Side-chain edits in a minibinder against an HPt domain-containing protein

The target was an HPt domain-containing protein from Rhodocyclales, and the sequence used may be just one domain of it.

Target sequence: MLDRPELWWQAVGFFVHHFSDWKDNWRNAIGDDHAERRQVHSIRSAAANVGAKMLAGQAERMEQVLLRRLDGSDDEIPAVWREELAAAFDVAWGCAARAWQDAGSDLPELS

Its site was a mostly helical surface, addressed by a minibinder of 77 residues.

Starting binder: MTLKERLIAITEKGDREGKTAKEIQKMLEAEFYKSTGSEKKVKKFRQLFFFHMENNPEEDAEDIIDFIDLADSVFNQ

Structure prediction before any mutation:
Amino acid sequence: MLDRPELWWQAVGFFVHHFSDWKDNWRNAIGDDHAERRQVHSIRSAAANVGAKMLAGQAERMEQVLLRRLDGSDDEIPAVWREELAAAFDVAWGCAARAWQDAGSDLPELS
Amino acid sequence: MTLKERLIAITEKGDREGKTAKEIQKMLEAEFYKSTGSEKKVKKFRQLFFFHMENNPEEDAEDIIDFIDLADSVFNQ
Repeated sequence: MLDRPELWWQAVGFFVHHFSDWKDNWRNAIGDDHAERRQVHSIRSAAANVGAKMLAGQAERMEQVLLRRLDGSDDEIPAVWREELAAAFDVAWGCAARAWQDAGSDLPELS
Repeated sequence: MTLKERLIAITEKGDREGKTAKEIQKMLEAEFYKSTGSEKKVKKFRQLFFFHMENNPEEDAEDIIDFIDLADSVFNQ
């Protein structure tokens, strides 16, 4: 991102358009640690690309617990962690979607 | 198979064979060039890969698959 504002803006567009259903997909994965881990990893990555540090951090801590569980641990994810992750998503996605919408008439042409 | 599906398959095969992220990157660029015929698009693809991996420093195969989803969005819209 540091060298290319266009690259960052393309990451924002991807986040807004391709993660709009992420919460539903993630909630459908709860109960299957392998599937949930893939969902939280994906949102951590997208959040990192757009600089949504709270969302990325919340996803990372959950991913670490899920990886330990897949490796055989009995660790539990506190229910409040899932609530906080959902809230962090709503804040980050809402802000990104608002920024995308507000910039619609001013967007540089992408090639 | 779509280009996206081929790139995912290349990444998964490279991961099974123990290839580095840089080795997989070169394989993806070659397939992307084969599909697009455009050095200009390959340069943008490479810049996007670099951007993504700087933000996702673990550089594992799942990060590369996340990159492929990002690239599909960028080059197919």

On the target, L7, W8, A11 and F14 offered nonpolar surface, with H17 and H18 further along the helix. A more polar stretch included R37, H41, R44, S45 and N49. The binder faced this site with helix 3, helix 4 and the loop between them. Each mutant was compared with the template, meaning the best design up to that point. All structures and effects described here were computed predictions, plausible but untested by experiment.

The binder edit H52->D was predicted to be harmless, with no clear benefit either. Aspartate kept the hydrogen bond that histidine had made to target N49, which suggested that either polar side chain could serve. Elsewhere, binder E58 lost its salt bridge to target R44, and binder D66 traded its contacts with target H41 and S45 for a salt bridge to R38. The template stayed unchanged.

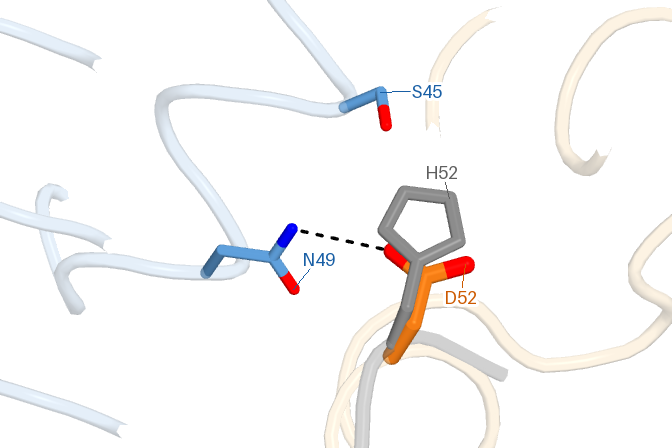
Binder H52->D beside target S45 and N49, with the old side chain gray, the new one orange and target residues blue. These views use one predicted model apiece and draw its polar contacts as dashes; the text counts only contacts that most of the models share.

The mutant with E54->Q and L70->A was predicted to bind far worse. Binder E54 had made no steady target contact, whereas L70 had rested against target F14. Shortening the leucine plausibly removed useful nonpolar packing, but the mutant could not be placed reliably on the target, and neither edit was tried alone.

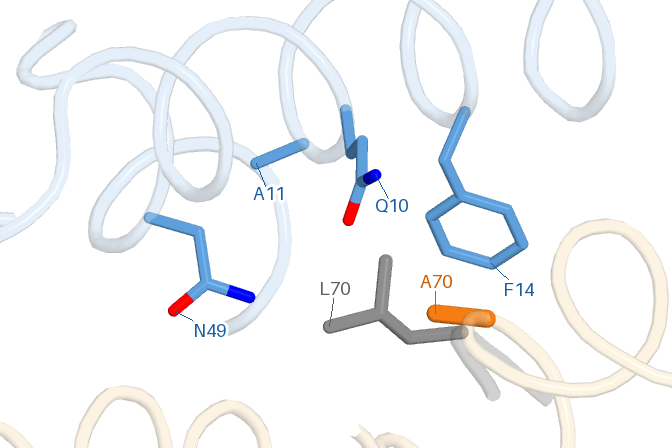
Binder L70->A, overlaid on the template's pose, near target Q10, A11, F14 and N49.

Together, K44->A, D69->E and L70->I were predicted to be very harmful. In the template, binder D69 and L70 both lay against target F14, while K44 had no stable partner. The edits beside F14 kept their chemical class but changed length or branching, so shape may have mattered there. No dependable binding arrangement emerged to check that idea.

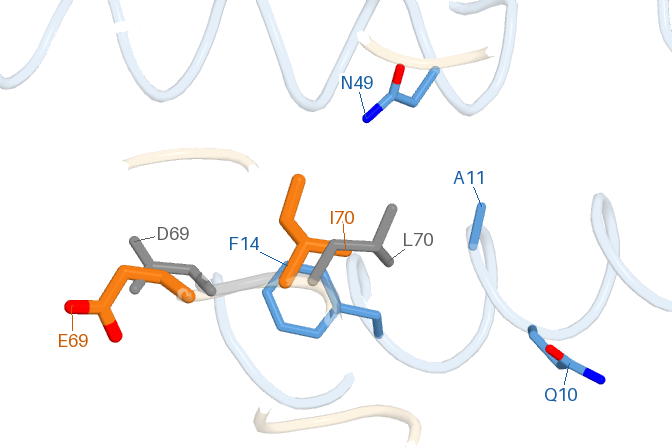
Binder L70->I and D69->E with target Q10, A11, F14 and N49.

With E62->P, D63->Q and L70->F, predicted affinity was much lower. Binder E62 and D63 had formed salt bridges with target R37 and R44, respectively. The mutant gave up those charges, put a proline into helix 4 and enlarged the side chain facing target F14. Any of these could have hurt, and its position on the target was uncertain.

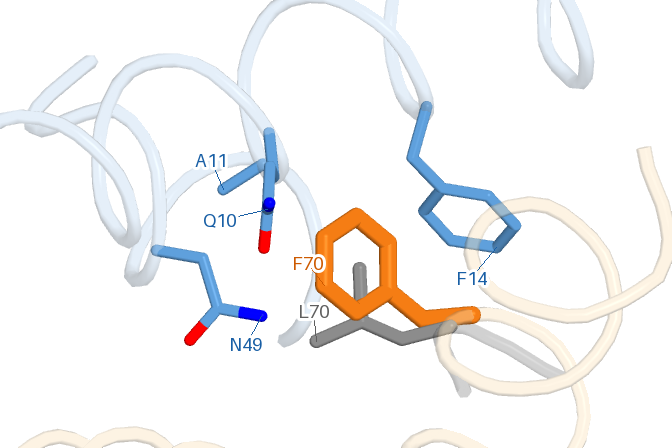
Binder L70->F, superimposed on the template's pose, with target Q10, A11, F14 and N49.

The combination F51->G, D63->N and S73->A was predicted to leave binding about the same. Binder position 51 lost its packing against target L7, W8, A11 and N49, and position 63 lost its links to target H41 and R44. Binder A73 still met target F14 but no longer H18. The binder shifted, bringing its L70 against target A11, yet the contacts did not explain why so much loss was tolerated. These edits were not kept.

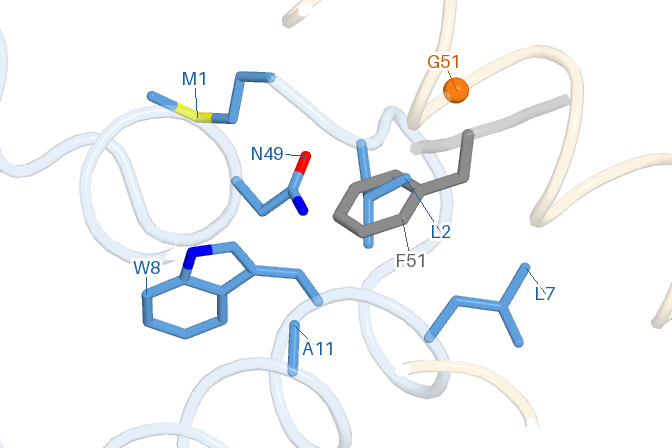
Binder F51->G among target M1, L2, L7, W8, A11 and N49.

The edits F51->L, H52->Y and L70->W were predicted to weaken binding greatly. They altered the binder's partners for the target's L7 and W8 patch, N49 and F14, and left no trustworthy model of the complex. Every mutant replacing binder L70 had now fared badly, which suggested a close fit for leucine, although other edits had always come along.

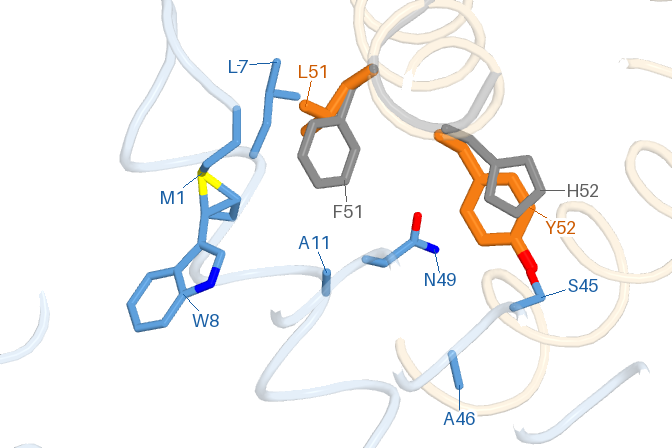
Binder F51->L and H52->Y, overlaid on the template's pose, with target M1, L7, W8, A11, S45, A46 and N49.

The single mutant S73->F was predicted to bind far better. Serine had touched target F14 and H18 and made a hydrogen bond to H18. Phenylalanine instead lay across target G13, F14 and H17. Glycine has no side chain and can leave a hollow on a helix, so the ring probably covered surface that serine could not reach. This mutant became the template.

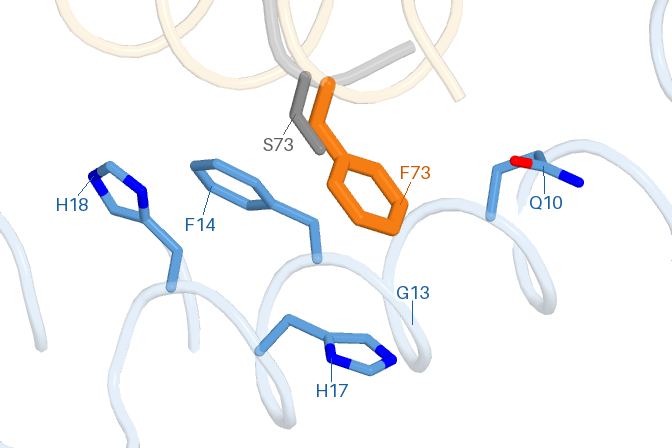
Binder S73->F with target Q10, G13, F14, H17 and H18.

Pairing D60->P with F73->V was predicted to be very harmful. Binder position 60 had no steady contact before or after. Valine at 73 touched target F14 and H18 but no longer reached G13 or H17. Loss of the ring was the likelier cause, though proline might also have disturbed the loop.

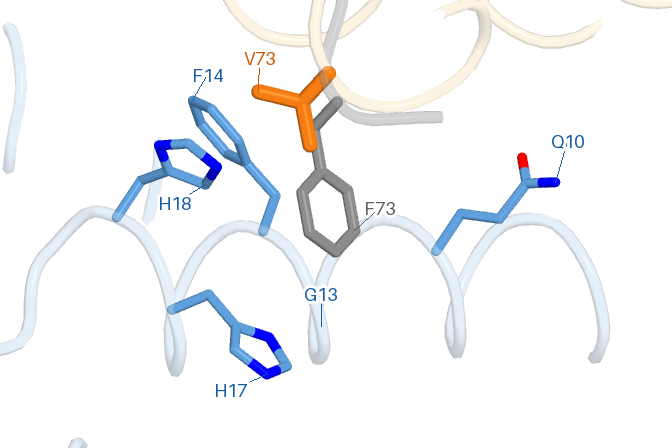
Binder F73->V with target Q10, G13, F14, H17 and H18.

For Q47->K, H52->Y and F75->L, predicted affinity was lower. Binder Q47 had contacted target M1 and hydrogen-bonded to the L2 backbone, whereas lysine only grazed target L7. Tyrosine at 52 leaned on target N49 without histidine's hydrogen bond, and binder N55 lost its bond to N49 too. Leucine at 75 gave up contact with target L110. The cost may have been spread over these losses.

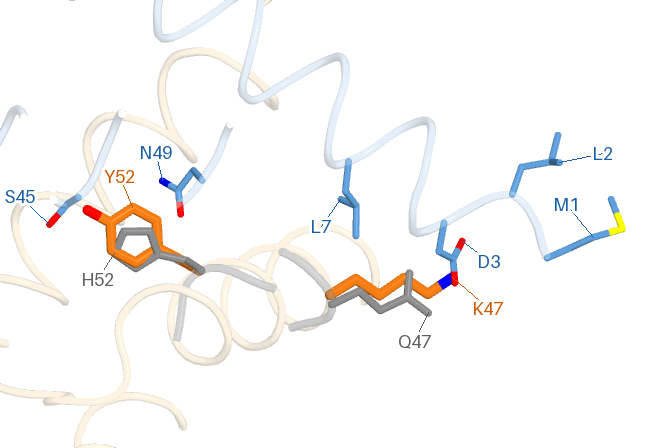
Binder Q47->K and H52->Y with target M1, L2, D3, L7, S45 and N49.

The mutant carrying H52->F, N55->G and D69->Y was predicted to bind worse. Binder positions 52, 55 and 56 all lost their hydrogen bonds to target N49. The new glycine's backbone bonded to target R44, and the tyrosine reached target H18 as well as F14. These gains apparently did not make up for depriving the N49 amide of its polar partners.

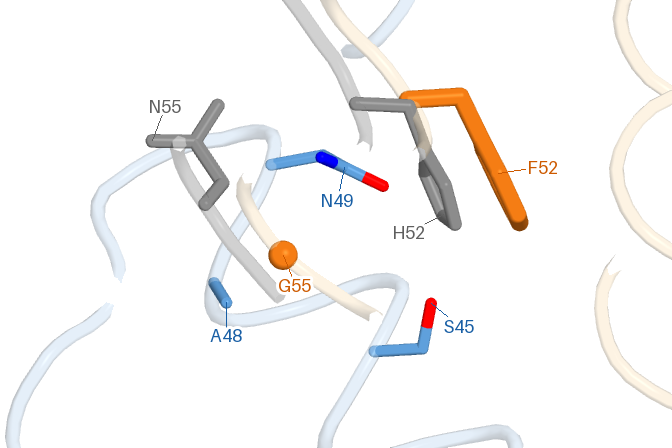
Binder N55->G and H52->F near target S45, A48 and N49.

On its own, Q47->W was predicted to weaken binding. Tryptophan lay against target M1 and L2 but did not reproduce glutamine's hydrogen bond to the L2 backbone. A slender polar side chain seemed to suit this end of the target better than a bulky ring.

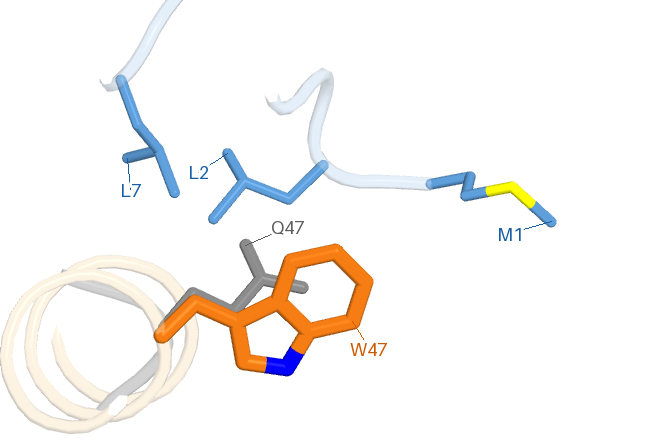
Binder Q47->W beside target M1, L2 and L7.

The pair E62->D and F73->Y was predicted to be helpful. The shorter acid at binder position 62 kept the salt bridge to target R37 and the packing against H41, but no longer sat close to the like charge of target E63. Tyrosine preserved the ring's contacts with target G13, F14 and H17 and added hydrogen bonds to the G13 backbone and to H17. Reduced repulsion, the new bonds or both could have accounted for the gain. Both edits entered the template.

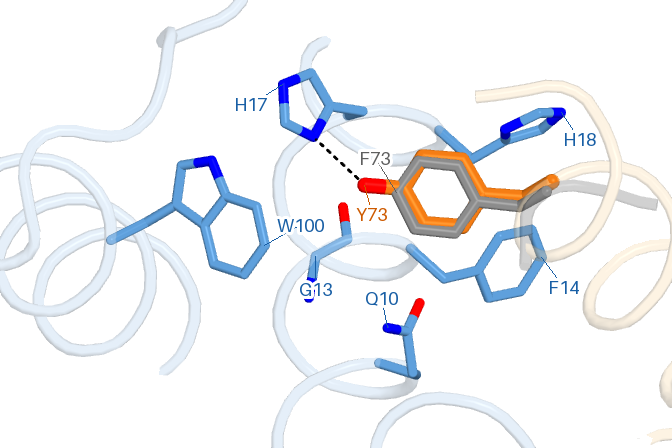
Binder F73->Y with target Q10, G13, F14, H17, H18 and W100.

After D66->T alone, predicted affinity was far lower. In this template, binder D66 formed a salt bridge with target R38, hydrogen-bonded to H41 and touched S45. Threonine retained only the S45 contact. The carboxylate appeared to matter on this basic part of the target, where a neutral hydroxyl was a poor substitute.

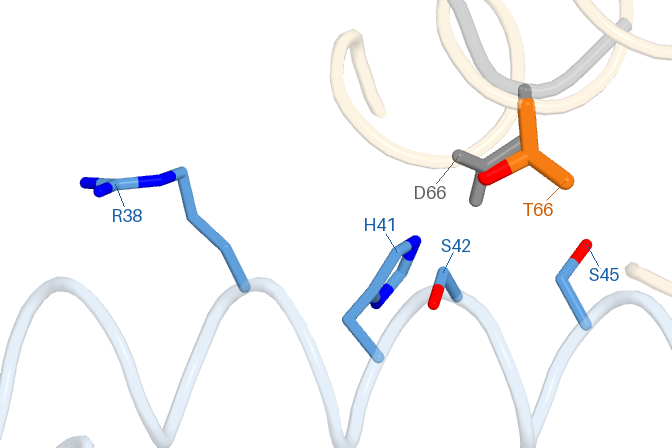
Binder D66->T with target R38, H41, S42 and S45.

The edits K44->I, N56->Q and D69->Y were predicted to strengthen binding. Binder K44 had by now been touching target L2, and isoleucine lay against target L110 and S111 instead. Glutamine at 56 kept the S45 packing and N49 hydrogen bond, and added a bond to the target's S45 backbone, perhaps through its longer reach. Tyrosine at 69 stayed against target F14. Binder P57 also gained contact with target R44, and binder D66 a hydrogen bond to target S45. No edit could be credited separately, and all three passed into the template.

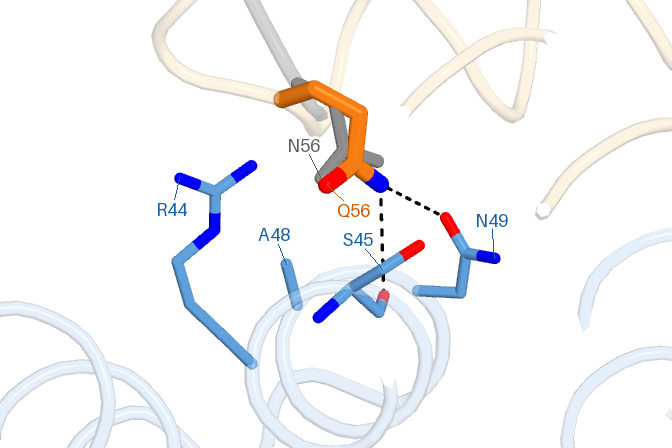
Binder N56->Q with target R44, S45, A48 and N49.

The mutant with Q47->S, N55->E and Y69->I was predicted to bind worse. Binder Q47 had been hydrogen-bonded to target R4 in the new template, while serine only brushed M1 and L7. Glutamate at 55 gained a salt bridge to target R4 but lost the hydrogen bond to N49, and isoleucine at 69 still met target F14. The new charge pair seemingly did not repay the lost hydrogen bonds or the loss of the ring.

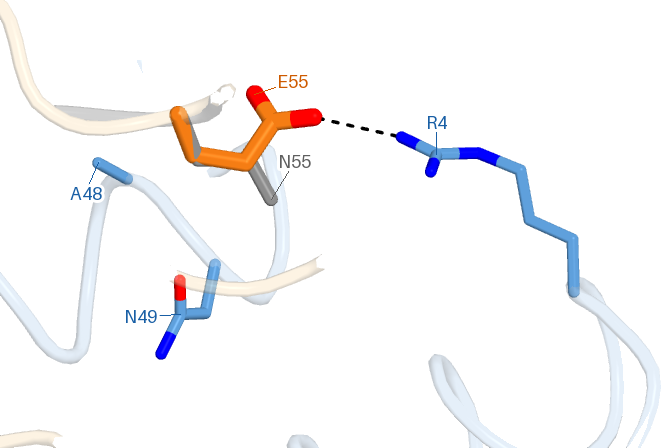
Binder N55->E with target R4, A48 and N49.

Combining Q47->M, E54->R and D66->V was predicted to be harmful. Methionine touched target R4 without a hydrogen bond, and binder position 54 remained at the fringe of the interface. Valine lay against target S42 and S45 but could not make aspartate's bonds to H41 and S45. This agreed with the single edits at binder positions 47 and 66, where packing also appeared unable to replace polar contacts.

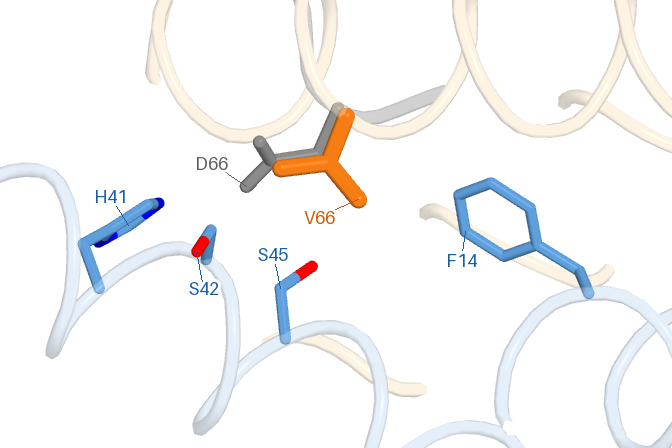
Binder D66->V with target F14, H41, S42 and S45.

With L48->A, E54->G and Q56->F, predicted affinity was much lower. Binder L48 and E54 had only skimmed target L7 and M1, whereas Q56 had hydrogen-bonded to target S45 and N49. A phenylalanine side chain cannot make those bonds, and glycine may have loosened helix 3. Both explanations remained tentative, since the mutant had no reliable placement.

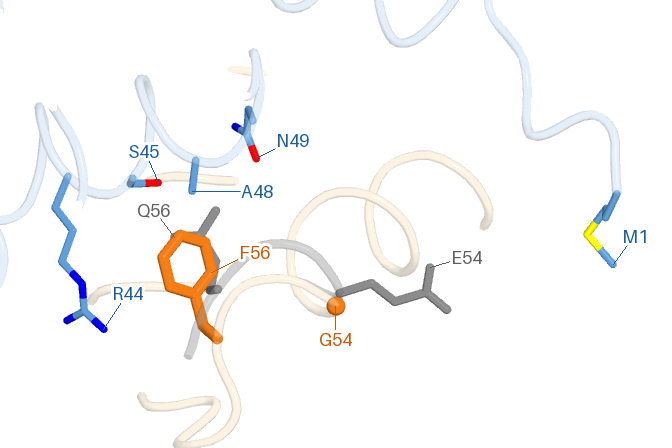
Binder Q56->F and E54->G with target M1, R44, S45, A48 and N49.

The best design overall carried K44->I, N56->Q, E62->D, D69->Y and S73->Y, the last by way of phenylalanine. It was predicted to bind far better than the starting binder, and its interface was modelled with confidence.

Final binder: MTLKERLIAITEKGDREGKTAKEIQKMLEAEFYKSTGSEKKVKIFRQLFFFHMENQPEEDADDIIDFIYLADYVFNQ

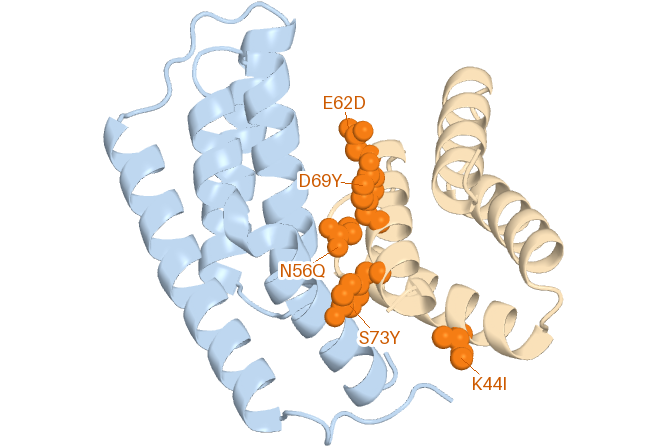
The whole final complex, with the target pale blue, the binder pale orange and side chains that differ from the start as orange spheres.

For this target, the predictions favored an aromatic ring at binder position 73, spread over target G13, F14 and H17. That packing persisted in the final complex, although tyrosine's extra hydrogen bonds were no longer evident. Binder L70 and Y69 also covered target F14, with leucine the safest choice at 70 and the evidence for tyrosine at 69 mixed. Facing target R37, H41 and R44, the predictions favored acids on binder helix 4, most clearly D66, accompanied by D62 and D63.

Around target S45 and N49, the favored binder side chains were hydrogen-bonding ones: H52, N55 and Q56. Binder Q47 suited the target's N-terminal end, and nonpolar I44 met its C-terminal end. Binder F51 covered target L7 and W8, though one mutant lost both it and D63 at no clear cost. The predictions argued against shrinking the ring at binder position 73, neutralizing D66, replacing L70, or putting bulky aromatics in place of the hydrogen-bonding residues at 47, 52 and 56. Of these lessons, those at 47, 66 and 73 had the support of single edits, and the rest were inferred from combinations.